How does a small protein hold on to a surface where greasy and polar groups sit side by side? It has to cover aromatic and aliphatic side chains, yet any amide or backbone group it buries loses its water and needs a new partner. That is the problem posed by this site, formed from helices, strands and loops of a VOC family protein from Rhodospirillales.

Here is the target: MALTQKVSTHLWFDDGAEEAARFYTSLLPNSRIESVLQFDRAKNLYGVVFILAGQEYRALNAGPMFKLNQAVSLWVKCDDQAEIDRIWDAILKNGGKEQACGWVQDKWGLCWQVIPTALEKMLGGPDEAARNRVLQAVWGMIKLDIAKLEDAYRGAAA

And here is the nanobody we start from: EVQLVESGGGLVQPGGSLTLSCAASGFTYDNYVDAWYRQAPGKKRELVAGILSSGTTKYMDSVKGRFTISRDNAKNSVYLQMNSLRAEDTAVYYCARFPFDYRLGIPGPASWGQGTLVTVSS

Computed backbone of the complex, before any changes:
């Protein structure tokens, strides 16, 4: 049960916090809305508790005093290109904006890093020259392409 | 936050030249990297040229020898000199600024301008 977690992430939204939470929970497995708590219906002030990939989050719908930005982002560990494409394209179709190097910002301002697990393996190895080629390839990408990253790692022309 | 404004796009004949400018304002990173990307109709946005914090430049193969990226730190501006323009260079061109050099680690998110249209047509 999500209530056993000692720490959860709280996100401030100008508007559309419930819509955002429903969108997020539709993208990842082990995700659902837990509750919606009305604080002041006339001012459209409410909270949402949701589970995203097994982790508890809270969204507050509280107006434009604070804005989500690049200082906080969701790092999504993707298994393959189909998962990268599905998440990336869904965020863009829902009004998001590309920010390069695997970063995409959704229409509410939350930032996502849609990152293949293969990239972490490539960067964690001992071959410094291969790491540098991979990092240069990442710099040239907006949505990450696993096959091209693998080509850069091996030294093949990408 | 960093704000980027592109200018200098327009209609030009094949073989012609244009200079694109990108004025940056707001927060200034110590080791930022600047780049120009382009997006042709129906195509994905692609890197055209980059200039690292060191001043080192990189170009996509199809523009080498024709395009030159430069930076004026005093004016906080980045330029793309485009010579020998071809019809396939038609695109919206975007300025991008990254918070640090890819050689220091996984690059951070780019800040983007709104784009400036370049049309190469006879």
């Amino acid at each position: 049960m999500a209530l056993t977690q000692k720490v959860s992430t709280h996100l401030w939204f100008d508007d559309g916090a419930e819509e955002a939470a429903r969108f997020y929970t539709s993208l990842l497995p082990n995700s659902r809305i837990e509750s919606v708590l009305q604080f002041d219906r006339a001012k459209n002030l409410y909270g949402v508790v949701f589970i995203l990939a097994g982790q508890e989050y809270r969204a507050l719908n509280a107006g434009p005093m604070f804005k989500l930005n690049q200082a906080v982002s969701l790092w999504v560990k993707c298994d393959d290109q189909a998962e990268i494409d599905r998440i990336w394209d869904a965020i863009l179709k829902n009004g998001g904006k590309e920010q390069a190097c695997g970063w995409v910002q959704d229409k509410w301002g939350l930032c996502w890093q849609v990152i293949p697990t293969a990239l972490e393996k490539m960067l964690g190895g001992p071959d410094e020259a291969a790491r540098n080629r991979v990092l240069q390839a990442v710099w040239g990408m907006i949505k990450l392409d696993i096959a091209k990253l693998e080509d850069a790692y091996r030294g093949a022309a990408a | 936050e960093v704000q980027l404004v592109e200018s200098g796009g327009g209609l030009v004949q094949p073989g012609g030249s244009l200079t694109l400018s990108c004025a940056a304002s707001g927060f200034t990173y110590d080791n930022y990297v600047d780049a120009w990307y382009r997006q042709a109709p129906g195509k994905k946005r692609e890197l055209v040229a980059g200039i690292l914090s060191s001043g080192t430049t990189k170009y996509m193969d199809s523009v080498k020898g024709r395009f030159t990226i430069s930076r004026d730190n005093a004016k906080n501006s980045v330029y793309l000199q485009m010579n020998s323009l071809r019809a396939e260079d038609t695109a919206v061109y975007y300025c991008a600024r990254f918070p640090f050099d890819y050689r220091l680690g996984i690059p951070g998110p780019a800040s983007w301008g709104q784009g400036t249209l370049v049309t190469v047509s006879s």

None of these binders has been made or assayed, so every structure and every effect on binding is computed. Residues are numbered sequentially along each chain, without an antibody numbering scheme.

In the starting model, binder residues V33, L52, K58, F98, Y102 and P107 gather around the target's helical W139. The binder's framework covers target G140 and I142, while its CDR3 also reaches the strands at Q99, A100 and W103.

We begin with K58->Y, in the binder's CDR2, and predicted affinity hardly moves. The lysine rests against target W139. The tyrosine mutant cannot be placed reliably, so we cannot say what the ring does instead, and we keep the starting design.

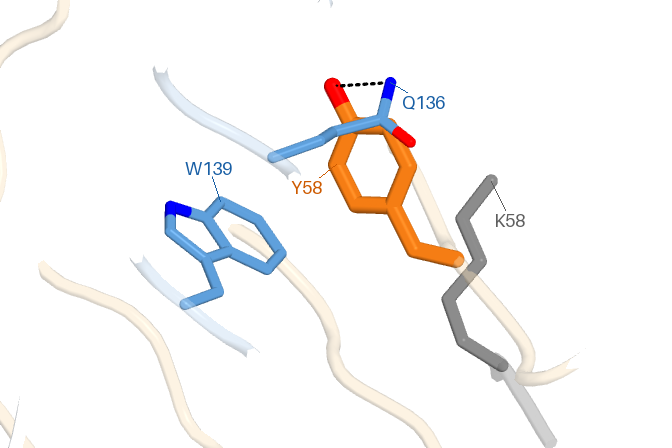
K58->Y near target Q136 and W139, with the old side chain gray, the new one orange and the target's residues blue. Dashes in these pictures mark polar contacts in a single prediction; a bond that most other predictions lack is treated as absent in the text.

In CDR3, F98->K is computed to be unfavorable. The phenylalanine lies against target A100, C101 and W139. There is no trustworthy model of the mutant complex, but a slender, flexible lysine may be a poor substitute for a flat ring among these largely nonpolar neighbors.

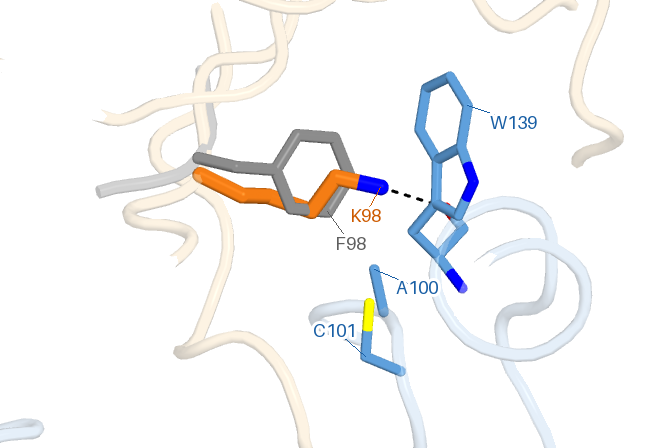
F98->K beside target A100, C101 and W139.

Farther along CDR3, P109->E is expected to give a weaker binder. The proline sits against target Q70 and W103, and the mutant's position is uncertain. Plausibly, glutamate gives up both a compact contact surface and proline's restraint on the backbone.

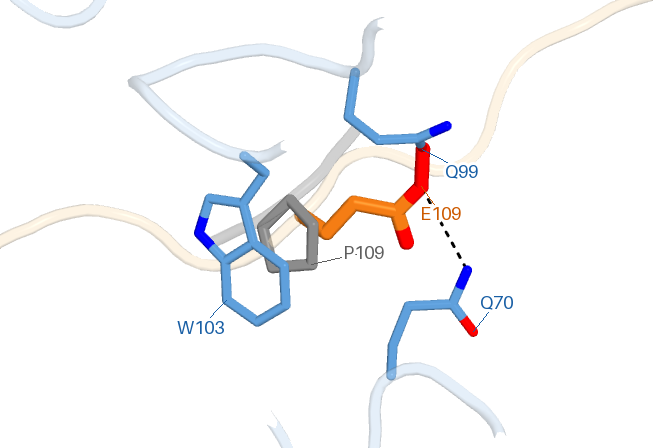
P109->E with target Q70, Q99 and W103.

With F98->R, predicted affinity is about level. Arginine keeps the contact with target C101 and exchanges the packing on A100 and W139 for a hydrogen bond to the W139 backbone. Elsewhere, binder F100 meets target W139, binder I106 meets target W75, and the backbone of binder P107 bonds to target W103, while binder Y102 leaves target Q136 and W139. Gains and losses may cancel, which suggests that charge alone does not explain the lysine result. The starting design stays.

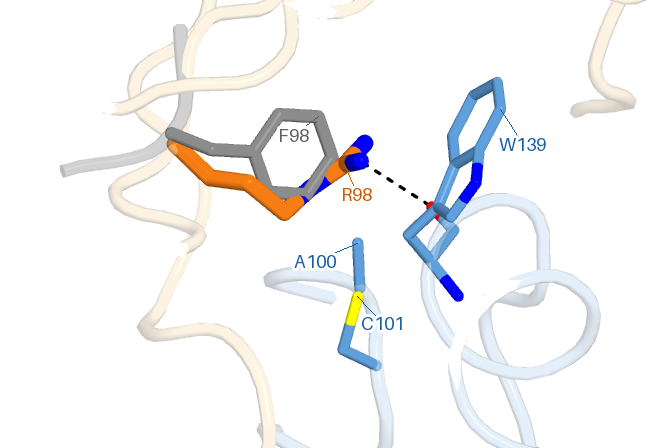
F98->R among target A100, C101 and W139.

Back in CDR2 we have L52->Y, and predicted affinity falls. Leucine touches target W139, and perhaps the larger, stiffer tyrosine does not fit beside it. Without a dependable structure for the mutant, that remains a guess.

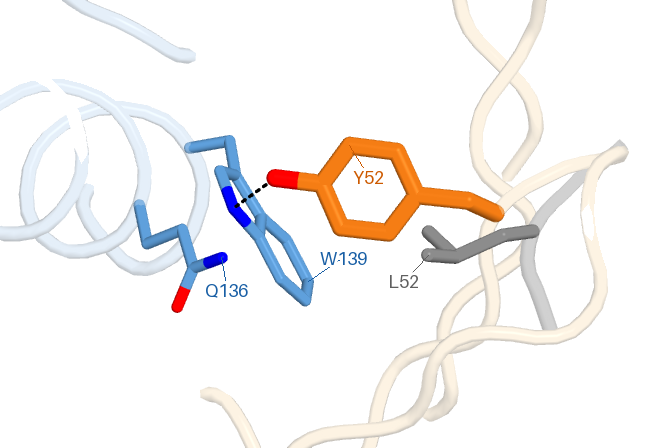
L52->Y next to target Q136 and W139.

The CDR3 replacement Y102->L is computed to be strongly favorable. Tyrosine touches target L135, Q136 and W139, whereas leucine touches only L135, so the explanation probably lies elsewhere. The binder settles differently: its F100 now lies against target L135 and W139, and its K58 hydrogen-bonds to the backbone of target Q136. These gains seem to outweigh the hydrogen bonds lost between binder Y37 and target W139 and between binder A110 and target Q99. This mutant becomes the best design so far.

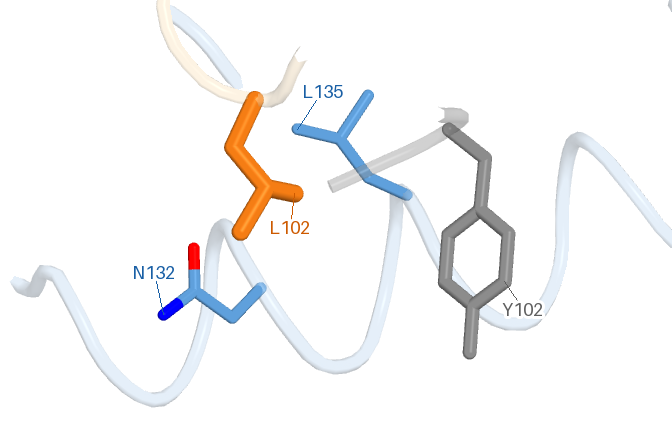
Y102->L near target N132 and L135, with the old binder laid onto the new pose.

On that background, A110->Y makes predicted affinity fall sharply. This CDR3 alanine only grazes target Q70, Q99 and A100, but light contact need not mean spare room. The mutant has no well-defined placement, and crowding by the large ring is one possible reason.

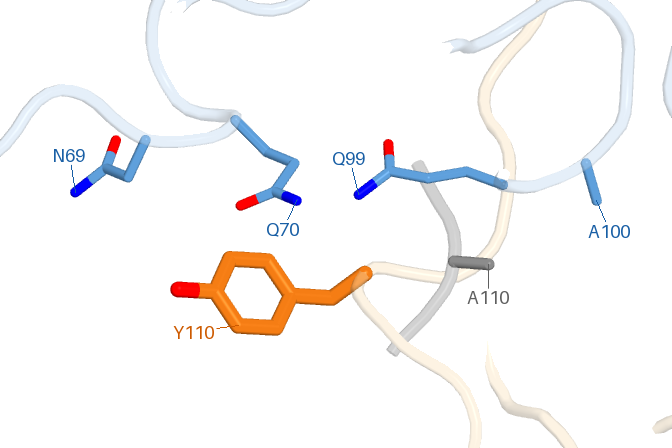
A110->Y with target N69, Q70, Q99 and A100.

Now take L52->D, for which predicted affinity rises. Leucine offers target W139 only a nonpolar surface. Aspartate still touches W139 and adds hydrogen bonds to it and to Q136. Binder K58 also gains contact with target G140, although binder R45 leaves target I142 and binder P107 leaves target W139. Glutamine and tryptophan both carry hydrogen-bond donors, so a short acceptor probably suits this spot better than leucine or the bulky tyrosine. We carry D52 forward together with L102.

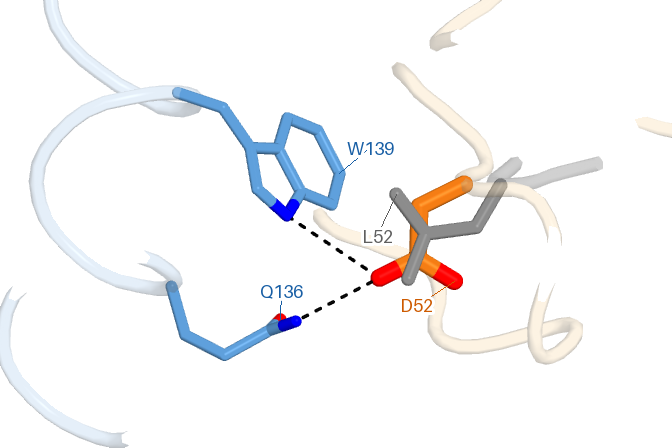
L52->D beside target Q136 and W139.

The CDR3 mutant P107->A is expected to be a weaker binder. Alanine preserves the contact with target C101 and the backbone hydrogen bond to W103, but no longer reaches V138. Binder I106 also loses target W75 and L119, and binder L102 loses target N132, its partner in the best design so far. The proline ring may be holding its neighbors in place.

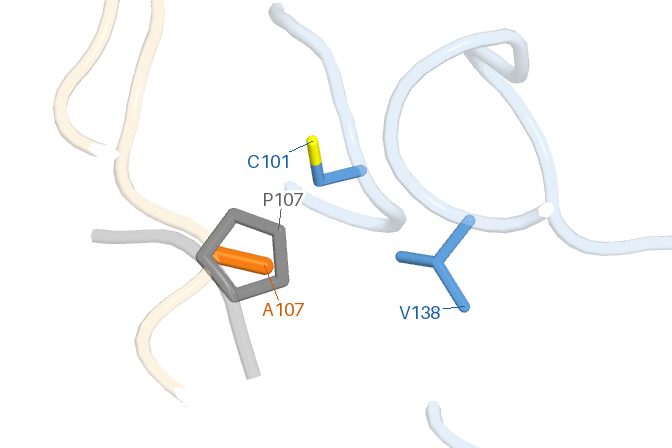
P107->A with target C101 and V138.

For K58->G, we see a steep fall in predicted affinity. By now the lysine lies along target W139 and G140 and bonds to the backbone of Q136. The mutant complex cannot be modelled with confidence, but glycine has no side chain with which to do either job, and that likely accounts for the loss.

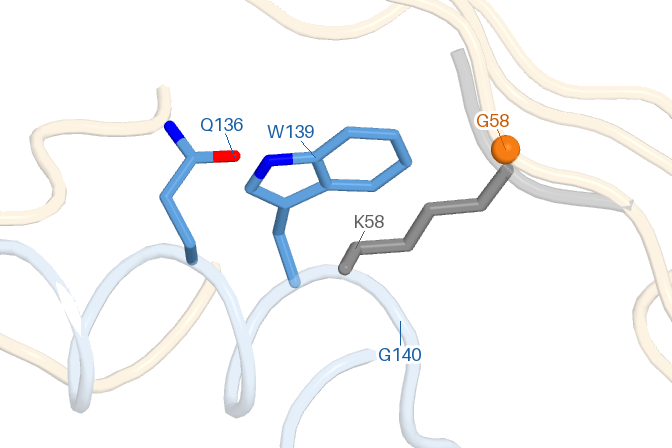
K58->G laid onto the earlier design's pose, with target Q136, W139 and G140.

The replacement P109->Y is computed to be strongly unfavorable. Tyrosine retains target Q70 and W103, adds Q99 and C111, and hydrogen-bonds to Q105. But look at the rest of the interface. Binder K58 loses target G140, binder L102 loses target N132, and binder W112 loses a hydrogen bond to target Q99. Binder K44 also comes near target K143, a like charge. The ring apparently makes its own contacts at the expense of the overall fit.

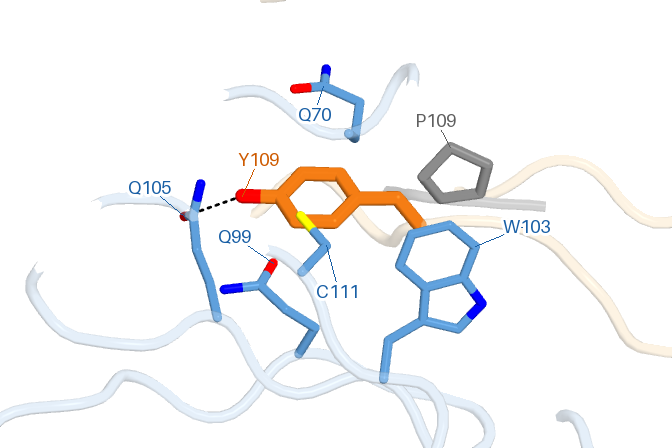
P109->Y among target Q70, Q99, W103, Q105 and C111.

With P107->Y, predicted affinity falls. Tyrosine keeps target C101 and V138 and reaches L135, but the backbone hydrogen bond to W103 disappears. So does the bond from binder W112 to target Q99, and binder I106 again comes away from target W75 and L119. Since a smaller and a larger residue both disturb I106, proline's shape seems to be what matters.

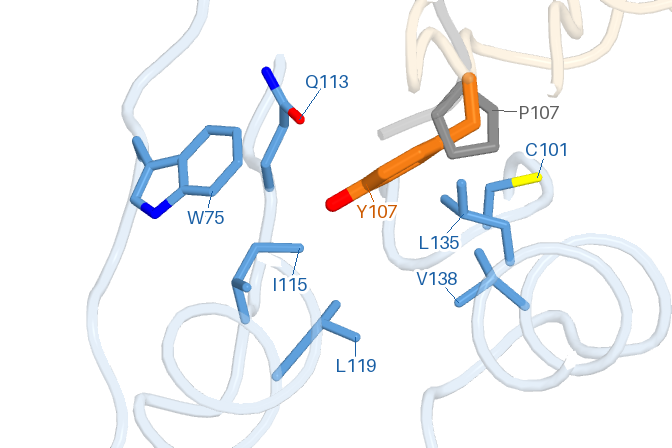
P107->Y with target residues including W75, C101, L119, L135 and V138.

The P109->L mutant is expected to be a much weaker binder. Leucine touches target Q99 in place of Q70 and W103, and binder K58, L102 and W112 lose the same contacts as with tyrosine here. Charged, aromatic and aliphatic replacements all fare poorly, which points to a need for proline's compact, constrained geometry.

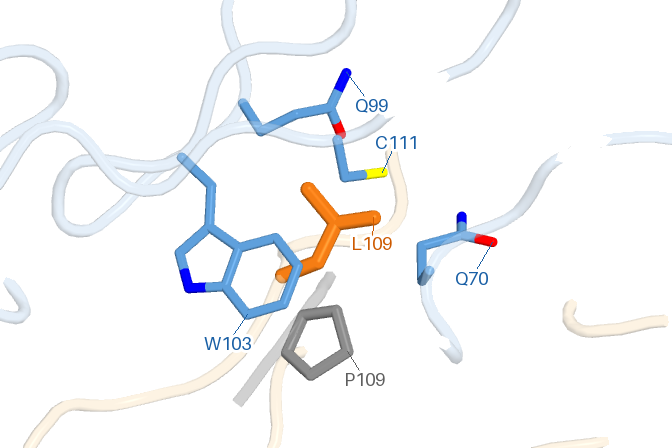
P109->L near target Q70, Q99, W103 and C111.

Next, L102->Y restores the starting residue, and predicted affinity rises. In the best design so far, leucine touches only target N132, while tyrosine spans N132 and L135, and that broader cover of the helix may explain the gain. Recall that the opposite replacement is computed to be strongly favorable when the binder has L52. With D52, tyrosine has a different set of partners from those at the start, so the preference may depend on how the binder sits, though the contacts do not fully explain the reversal. We keep Y102.

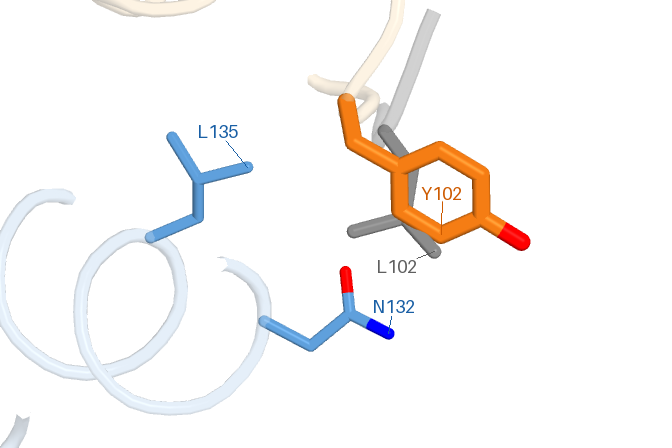
L102->Y beside target N132 and L135.

The replacement K58->Q is computed to be roughly neutral. Like lysine, glutamine lies against target W139 and bonds to the backbone of Q136, so a positive charge appears dispensable. The contact with target G140 goes, as does the bond from binder D52 to target Q136, while binder P107 regains target W139. We stay with K58.

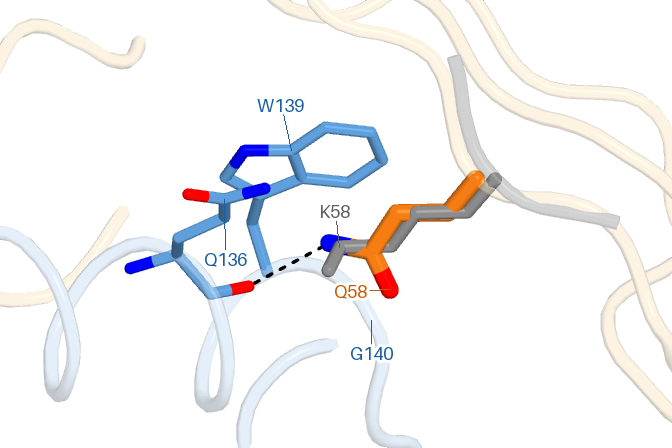
K58->Q with target Q136, W139 and G140.

The best design overall therefore differs from the start only by L52->D, because position 102 has returned to tyrosine. It is expected to be a much stronger binder than the start, and its interface is modelled with confidence.

Here is its sequence: EVQLVESGGGLVQPGGSLTLSCAASGFTYDNYVDAWYRQAPGKKRELVAGIDSSGTTKYMDSVKGRFTISRDNAKNSVYLQMNSLRAEDTAVYYCARFPFDYRLGIPGPASWGQGTLVTVSS

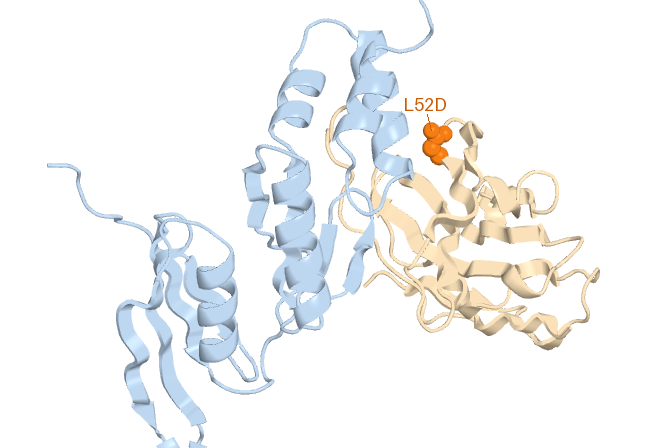
The whole final complex, with the target pale blue, the binder pale orange and the side chain from L52->D as orange spheres.

So what does this target want? The predictions favor a binder that surrounds target W139, here with V33, D52, K58, F98 and F100, and offers hydrogen bonds to nearby Q136. On the binder, that means a short acceptor such as aspartate at 52 and a long donor, lysine or glutamine, at 58. Phenylalanine serves at 98, with arginine tolerated in the starting design, and tyrosine is preferred to leucine at 102 once D52 is present.

They also favor prolines at binder positions 107 and 109, in a loop that sets I106 against target W75, I115 and L119. Framework residues Y37, L47 and W112 complete the interface at target I142, G140 and Q99. The predictions argue against tyrosine at 52 or 110, glycine at 58, lysine at 98, and replacing either proline, even with a residue that makes more contacts of its own.